# Fitting a nanobody to an AraC effector-binding domain

The surface covered by this nanobody combined exposed nonpolar side chains on a helix, acidic groups on that helix and nearby strands, and polar loops. It belonged to a bacterial AraC effector-binding domain-containing protein.

Target sequence: MGENRMVSIRIERKEAFNVIGAKTWIPGTDNNAFGEFWKRCHQEGDIEKIKKFNTMKKSSQTKSAILGLSCTEKDPSVRSFYFYIAVETDEISNQGEYEVYRVKPYEWAIFTCDGHDINALMECEMHAWAEWLPNNSLYEHDNGPELEVYFDENKIEYWLPIRRKEQ

Starting nanobody: QVQLVESGGGLVQAGGSLRLSCAASGFTIIIFDSHWYRQAPGKEREWVAAIPARSDVTHYADSVKGRFTISRDNAKNTVYLQMNSLKPEDTAVYYCNVQHGKFSPGYFDYWGQGTQVTVSA

The predicted pose of the binder on its target:
Amino acid sequence: MGENRMVSIRIERKEAFNVIGAKTWIPGTDNNAFGEFWKRCHQEGDIEKIKKFNTMKKSSQTKSAILGLSCTEKDPSVRSFYFYIAVETDEISNQGEYEVYRVKPYEWAIFTCDGHDINALMECEMHAWAEWLPNNSLYEHDNGPELEVYFDENKIEYWLPIRRKEQ
Amino acid sequence: QVQLVESGGGLVQAGGSLRLSCAASGFTIIIFDSHWYRQAPGKEREWVAAIPARSDVTHYADSVKGRFTISRDNAKNTVYLQMNSLKPEDTAVYYCNVQHGKFSPGYFDYWGQGTQVTVSA
Repeated sequence: MGENRMVSIRIERKEAFNVIGAKTWIPGTDNNAFGEFWKRCHQEGDIEKIKKFNTMKKSSQTKSAILGLSCTEKDPSVRSFYFYIAVETDEISNQGEYEVYRVKPYEWAIFTCDGHDINALMECEMHAWAEWLPNNSLYEHDNGPELEVYFDENKIEYWLPIRRKEQ
Repeated sequence: QVQLVESGGGLVQAGGSLRLSCAASGFTIIIFDSHWYRQAPGKEREWVAAIPARSDVTHYADSVKGRFTISRDNAKNTVYLQMNSLKPEDTAVYYCNVQHGKFSPGYFDYWGQGTQVTVSA
């Protein structure tokens, strides 16, 4: 893992938005499923096809980023969920093999680290789960999807849904 | 530097118990799926148990269900394998493995060097 990477954090309320992409099931203990899915999508040209649906008529929440979306909101204690490789879209209906998913409005803790690689994602996730959440007196993890947001500018964001703790 | 260090192996009589530890440094295990594997002499390495990232839902190979328990202590950055009712066929080098599953391409995993468990009749 990389040393001395800086992770910045911001909190933003985001409106609902749609994504469209390829979908797979992630079975709990098989981490190869993520890598195999990314590899297949690249090899089959899905990334370039999916990007064509990134046509916004209104304000964008994620601009032209490629998204990894983990749909863990049913039971966050269960490590089995649907995963999408997607882009933000104005589409409201599925397009051939590509499925629309509506991200509901959430308050998001957004962690940012330089780079597009797995080390950048891991730095963001470690900061969120090992440092920020355990030490946060105001917010806790909300029951919603998690996002990996890959920007063209060699930056990644990790979006974690949060809610205010009850007193 | 990323490191996984197993400990707690040794010689034990059949029916006995051992507790293996896997201490991680240089990263935080909460975001990794943690696994134990084992390899007996002359055999292929086999999966034993798993505890997923941020979850307490545990999984076991059929050969160890009911006898072995995997657990994780995030504060100590350590994964454990409690082994009860040990049998001679549990004799193996036991390896700790952590894997990070959310990707783009470039799957990561980390392996410890292993700890020997020997179960005598």

Residues are numbered sequentially along each chain, without an antibody numbering scheme. All structures and binding effects came from computation, not experiment. Each candidate made one or more swaps in the binder and was compared with the current lead, the best design up to that point.

## Around the three binding loops

The first candidate carried P52L in CDR2, where proline rested against target R79. The prediction was that adding it would leave binding about the same. Leucine met the same arginine, and the swap was not kept.

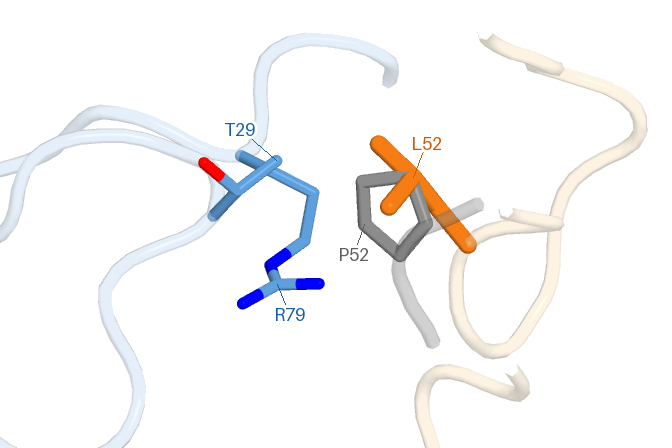
Binder swap P52L near target T29 and R79, with the old side chain gray, the new one orange and target residues blue. Here and below, any dashes link polar atoms that lie close in one sampled model; the text goes by what most predictions agree on, which may be fewer bonds.

H100I and G106D came together in CDR3. H100 had touched target L121 and M122 and hydrogen-bonded to E125, while G106 had no stable partner. This binder was predicted to engage the target less tightly than the current lead. Its placement was uncertain, so losing histidine's hydrogen bond was only a possible cause.

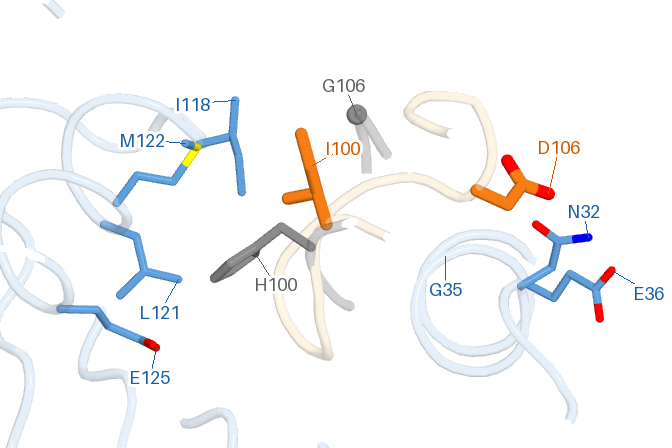
H100I and G106D, with target L121, M122 and E125.

In CDR1, I31V shortened a side chain lying against target M122, E125, M126 and W129. Its computed effect on binding was about nil. Valine gave up M122 while binder F32 gained M126, perhaps in compensation. The lead was unchanged.

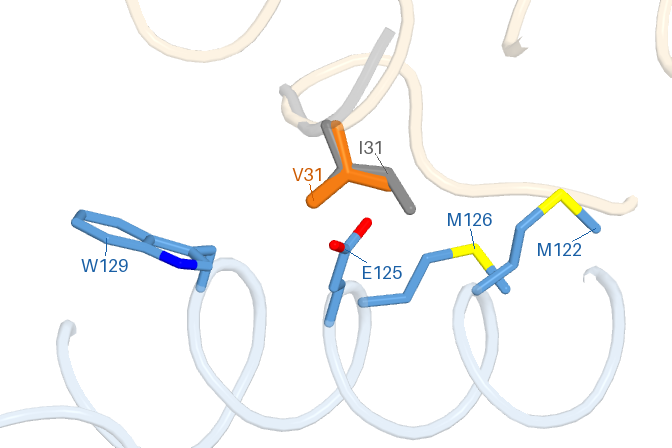
I31V beside target M122, E125, M126 and W129.

The next candidate combined K102I and F103H in CDR3. K102 had touched target F34 and formed a salt bridge with E146, and the backbone of F103 had hydrogen-bonded to W38. Together, the swaps appeared to disfavor predicted binding. No reliable pose emerged. Removing a positive charge near glutamates might have been costly, but neither swap was isolated.

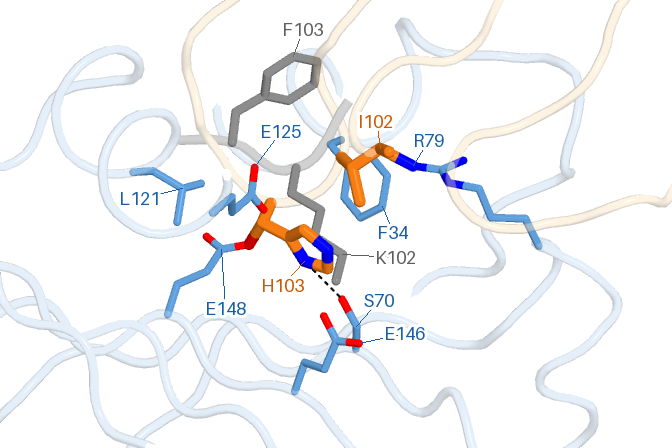
K102I and F103H, with target F34, L121, E146 and E148.

T28A trimmed a CDR1 threonine that contacted target M126 and A130. When binding was modelled, the swap helped, and this candidate became the lead. Alanine retained only M126. Shedding a hydroxyl beside nonpolar groups may have been useful, though the contacts alone did not explain the gain.

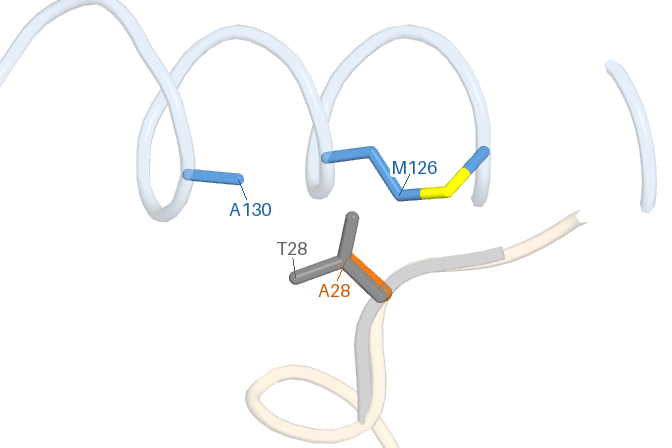
T28A next to target M126 and A130.

## CDR3 and its neighbors

G101T and G106Y replaced two glycines, the first grazing target N31, F34 and G35, the second only G35. This candidate underperformed the current lead in predicted binding and could not be positioned with confidence. Glycine permits unusual backbone angles, so either replacement might have strained the loop.

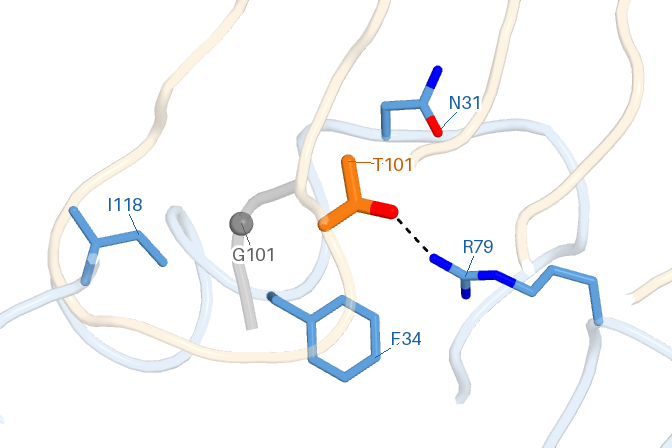
G101T among target N31, F34, R79 and I118.

Another candidate joined I31V, G101P and F103Y. In the current lead, I31 lay on the target's M122–W129 stretch, G101 skimmed N31, F34 and G35, and F103 contacted D117, I118, L121 and Y150. Adding the three was expected to make binding far tighter, and all were carried forward.

The binder shifted: V31 again gave up M122, P101 met target R79, and Y103 lay on I118 and L121. The backbone of binder H100 gained a hydrogen bond to target N31, P105 reached N32 and Y107 reached I118, although R54 lost its bond to Y158. Since I31V alone had been neutral, a reshaped CDR3 was a plausible explanation, but no single swap could take the credit.

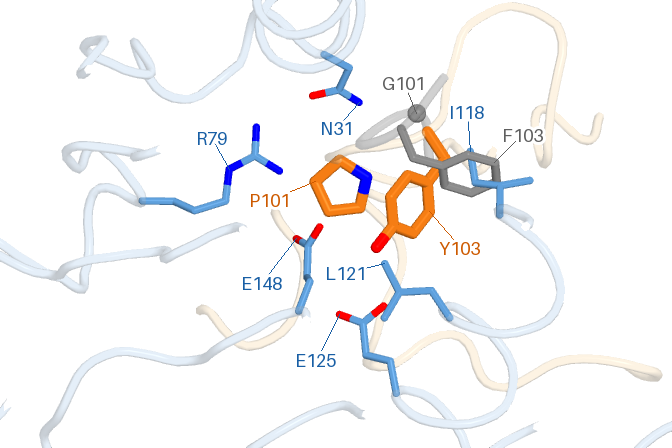
G101P and F103Y near target R79, I118, L121 and E148, with the old binder laid onto the new pose.

Y103L removed the ring resting on target I118 and L121. The resulting binder was modelled as engaging less tightly than the current lead. Leucine touched I118 and M122 instead. Binder R54 regained target Y158, but I30 lost A130. A branched side chain probably fitted this site less well than a flat ring.

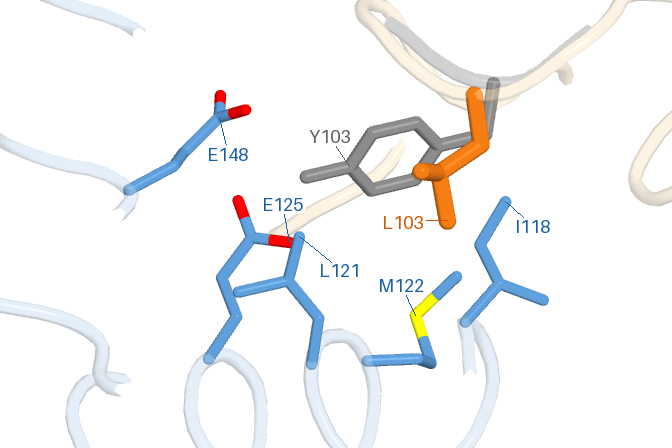
Y103L beside target I118, L121, M122 and E148.

Y103W put a larger ring in place of that same tyrosine on target I118 and L121. Its predicted effect on binding was unfavorable. Tryptophan kept both contacts, but the backbone bond from binder H100 to target N31 disappeared, suggesting that extra bulk disturbed the loop.

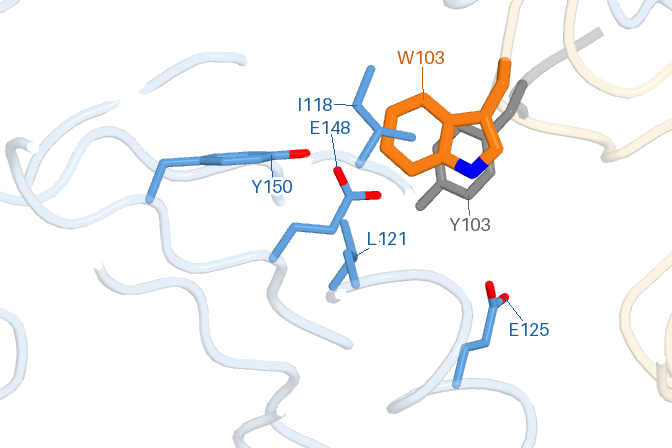
Y103W with target I118, L121, E148 and Y150.

## CDR2 and the target's loops

S55L replaced a serine hydrogen-bonded to the backbone of target S77. Taken on its own, it appeared about neutral for computed binding. Leucine lay against R79 instead, perhaps an even trade of polar for nonpolar contact. The lead kept serine.

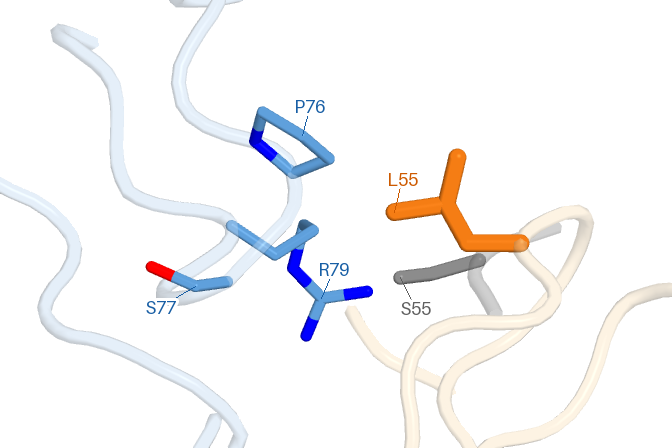
S55L near target P76, S77 and R79.

P52L was then tried in the current lead, where proline only brushed target R79. Here it helped predicted binding and was retained. Leucine reached target T29. Binder R54 gained a salt bridge to target E125 and a hydrogen bond to Y158, while H59 bonded to the S77 backbone. The formerly neutral swap probably depended on the shifted pose.

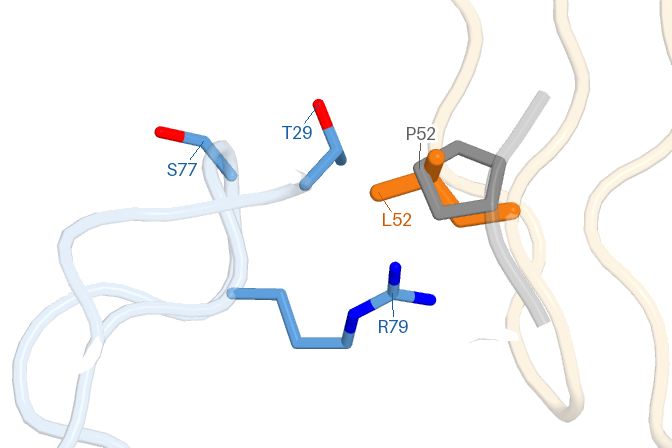
P52L with target T29, S77 and R79.

## The nonpolar helix face and its polar rim

P101S removed the CDR3 proline lying against target R79. This candidate fell far below the current lead in predicted binding. Serine only grazed target N31, F34 and R79. Binder D33 gained a bond to N31, but H59 lost S77 and Y107 lost I118. Proline's ring likely supplied both a contact surface and a backbone restraint.

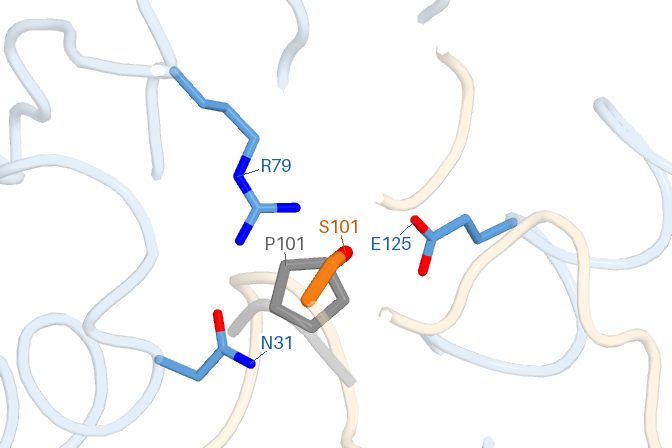
P101S among target N31, R79 and E125.

F32V shrank a CDR1 side chain that contacted target M1 and M122. The swap was expected to make binding far weaker. Valine scarcely reached M122, and the binder moved. Despite new contacts, including a bridge from binder K102 to target E146, V31 lost W129, R54 lost E125 and P101 lost R79. The phenylalanine seemed to steady the whole pose.

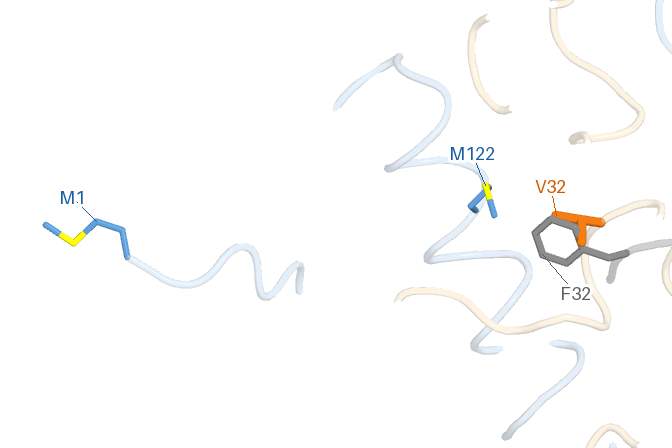
F32V beside target M1 and M122.

I30F and S104T were paired. I30 had rested on target W129 and A130, and S104 on N31. The binder bearing both was predicted to engage far less tightly than the current lead. F30 kept only W129, and T104 made glancing contact with N31 and N32. Binder Q99 lost its hydrogen bond to target N31, and P101 lost R79. Either larger side chain could have caused crowding.

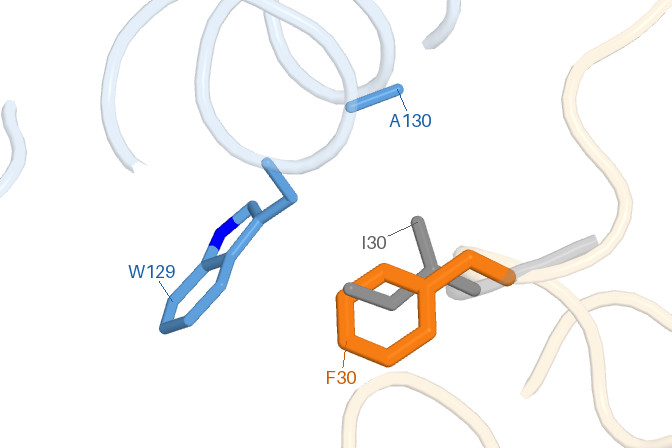
I30F against target W129 and A130.

F27L and S104G reduced residues that touched target M1 and N31, respectively. Their joint effect on computed binding was favorable, and both entered the lead. L27 just brushed target M126, and G104 had no lasting contact. However, binder D33 hydrogen-bonded to target N31, Q99 settled against it, and L52 met V78. The smaller residues may have let their neighbors fit better, though their contributions were not separated.

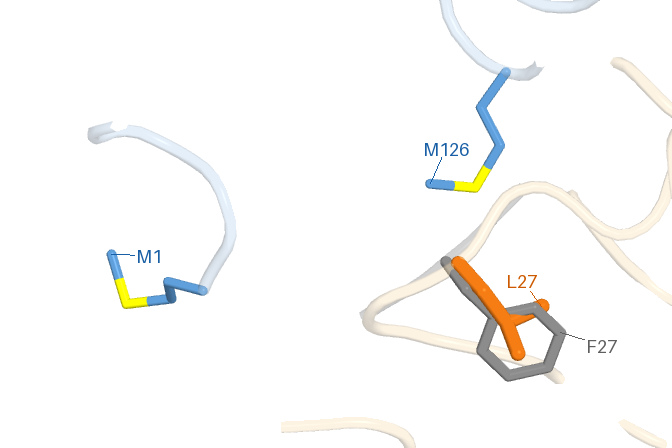
F27L near target M1 and M126.

One candidate combined F32L, V57Y and Y103V. F32 had contacted target M122 and V57 had contacted S77, while Y103 by now touched I118, L121 and E148, hydrogen-bonding to the glutamate. Together, these swaps appeared to strongly disfavor predicted binding. L32 kept M122, Y57 skimmed S77 and V78, and V103 retained only I118. Binder R54 also lost target E125, and H59 lost S77. Removing two aromatic rings was a likely cost, but blame could not be apportioned.

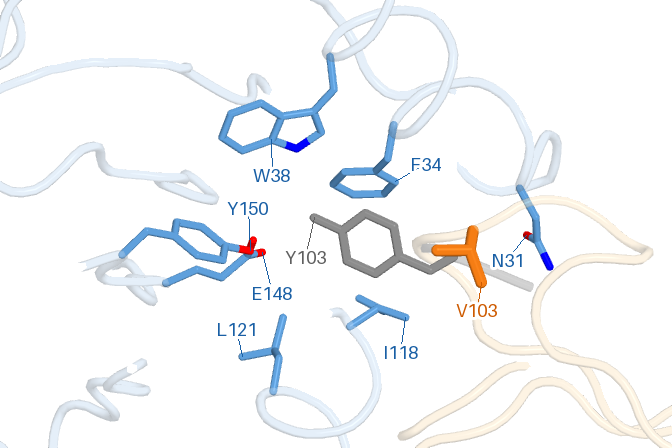
Y103V with target I118, L121, E148 and Y150.

R54Y replaced the CDR2 arginine that lay on target W129 and formed salt bridges with E125 and E146. In the binding calculation, it hurt greatly. Tyrosine still touched W129 and hydrogen-bonded to E125, but both salt bridges were gone. A neutral ring apparently could not substitute for positive charge between two glutamates.

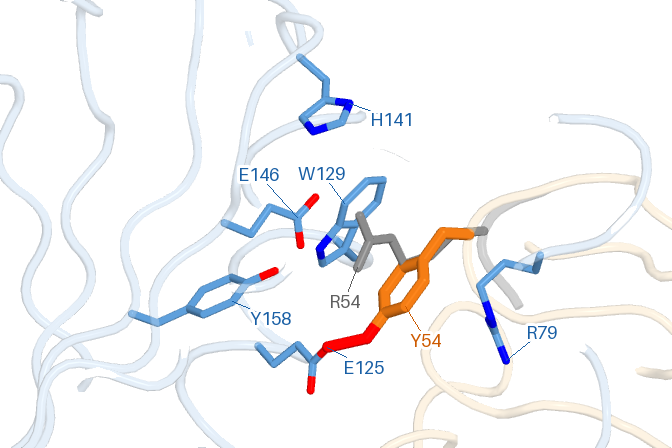
R54Y among target E125, W129 and E146.

F32G removed the side chain resting on target M122. This candidate trailed the current lead by a wide margin in modelled binding. Glycine made no sustained contact, binder I30 lost target A130, and R54 lost its bridge to E125, despite some new contacts elsewhere. As with valine, the likely cause was too little bulk against the methionine.

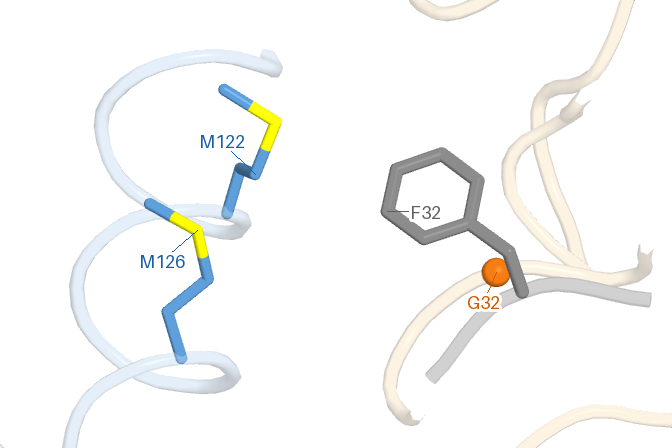
F32G beside target M122 and M126.

## What the target's surface favors

The best design carried F27L, T28A, I31V, P52L, G101P, F103Y and S104G. Its interface was modelled with confidence, and its predicted binding was far better than that of the starting nanobody.

Final nanobody: QVQLVESGGGLVQAGGSLRLSCAASGLAIIVFDSHWYRQAPGKEREWVAAILARSDVTHYADSVKGRFTISRDNAKNTVYLQMNSLKPEDTAVYYCNVQHPKYGPGYFDYWGQGTQVTVSA

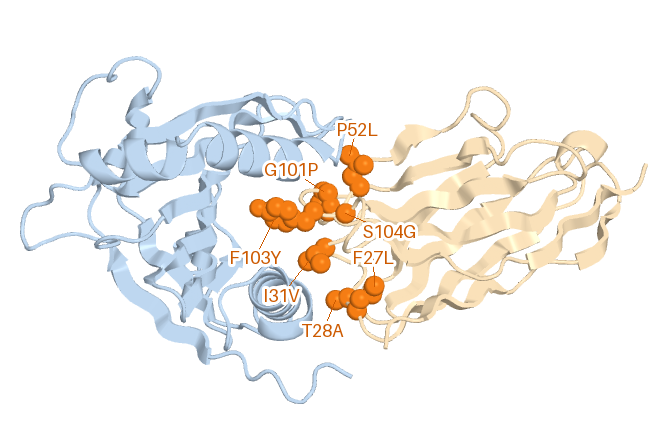
The final complex, with the target pale blue, the binder pale orange and side chains that differ from the start as orange spheres.

The predictions favored nonpolar cover for the target's helix: binder F32 on M122, with compact A28, I30 and V31 along M126, W129 and A130. They favored positively charged R54 between target E125 and E146, proline at binder position 101 against R79, and tyrosine at 103, where it could cover I118 and L121 while bonding to E148. Leucine at 52 helped only in the shifted pose. Binder H100 and K102 also supplied polar partners for target E125 and E148, though neither was tested alone.

The changes to avoid, by these predictions, were shrinking binder F32, removing the charge of R54, putting serine in place of P101, and replacing Y103 with leucine or tryptophan. Enlarging positions 30 and 104 or replacing G106 also called for caution, on the weaker evidence of combined swaps.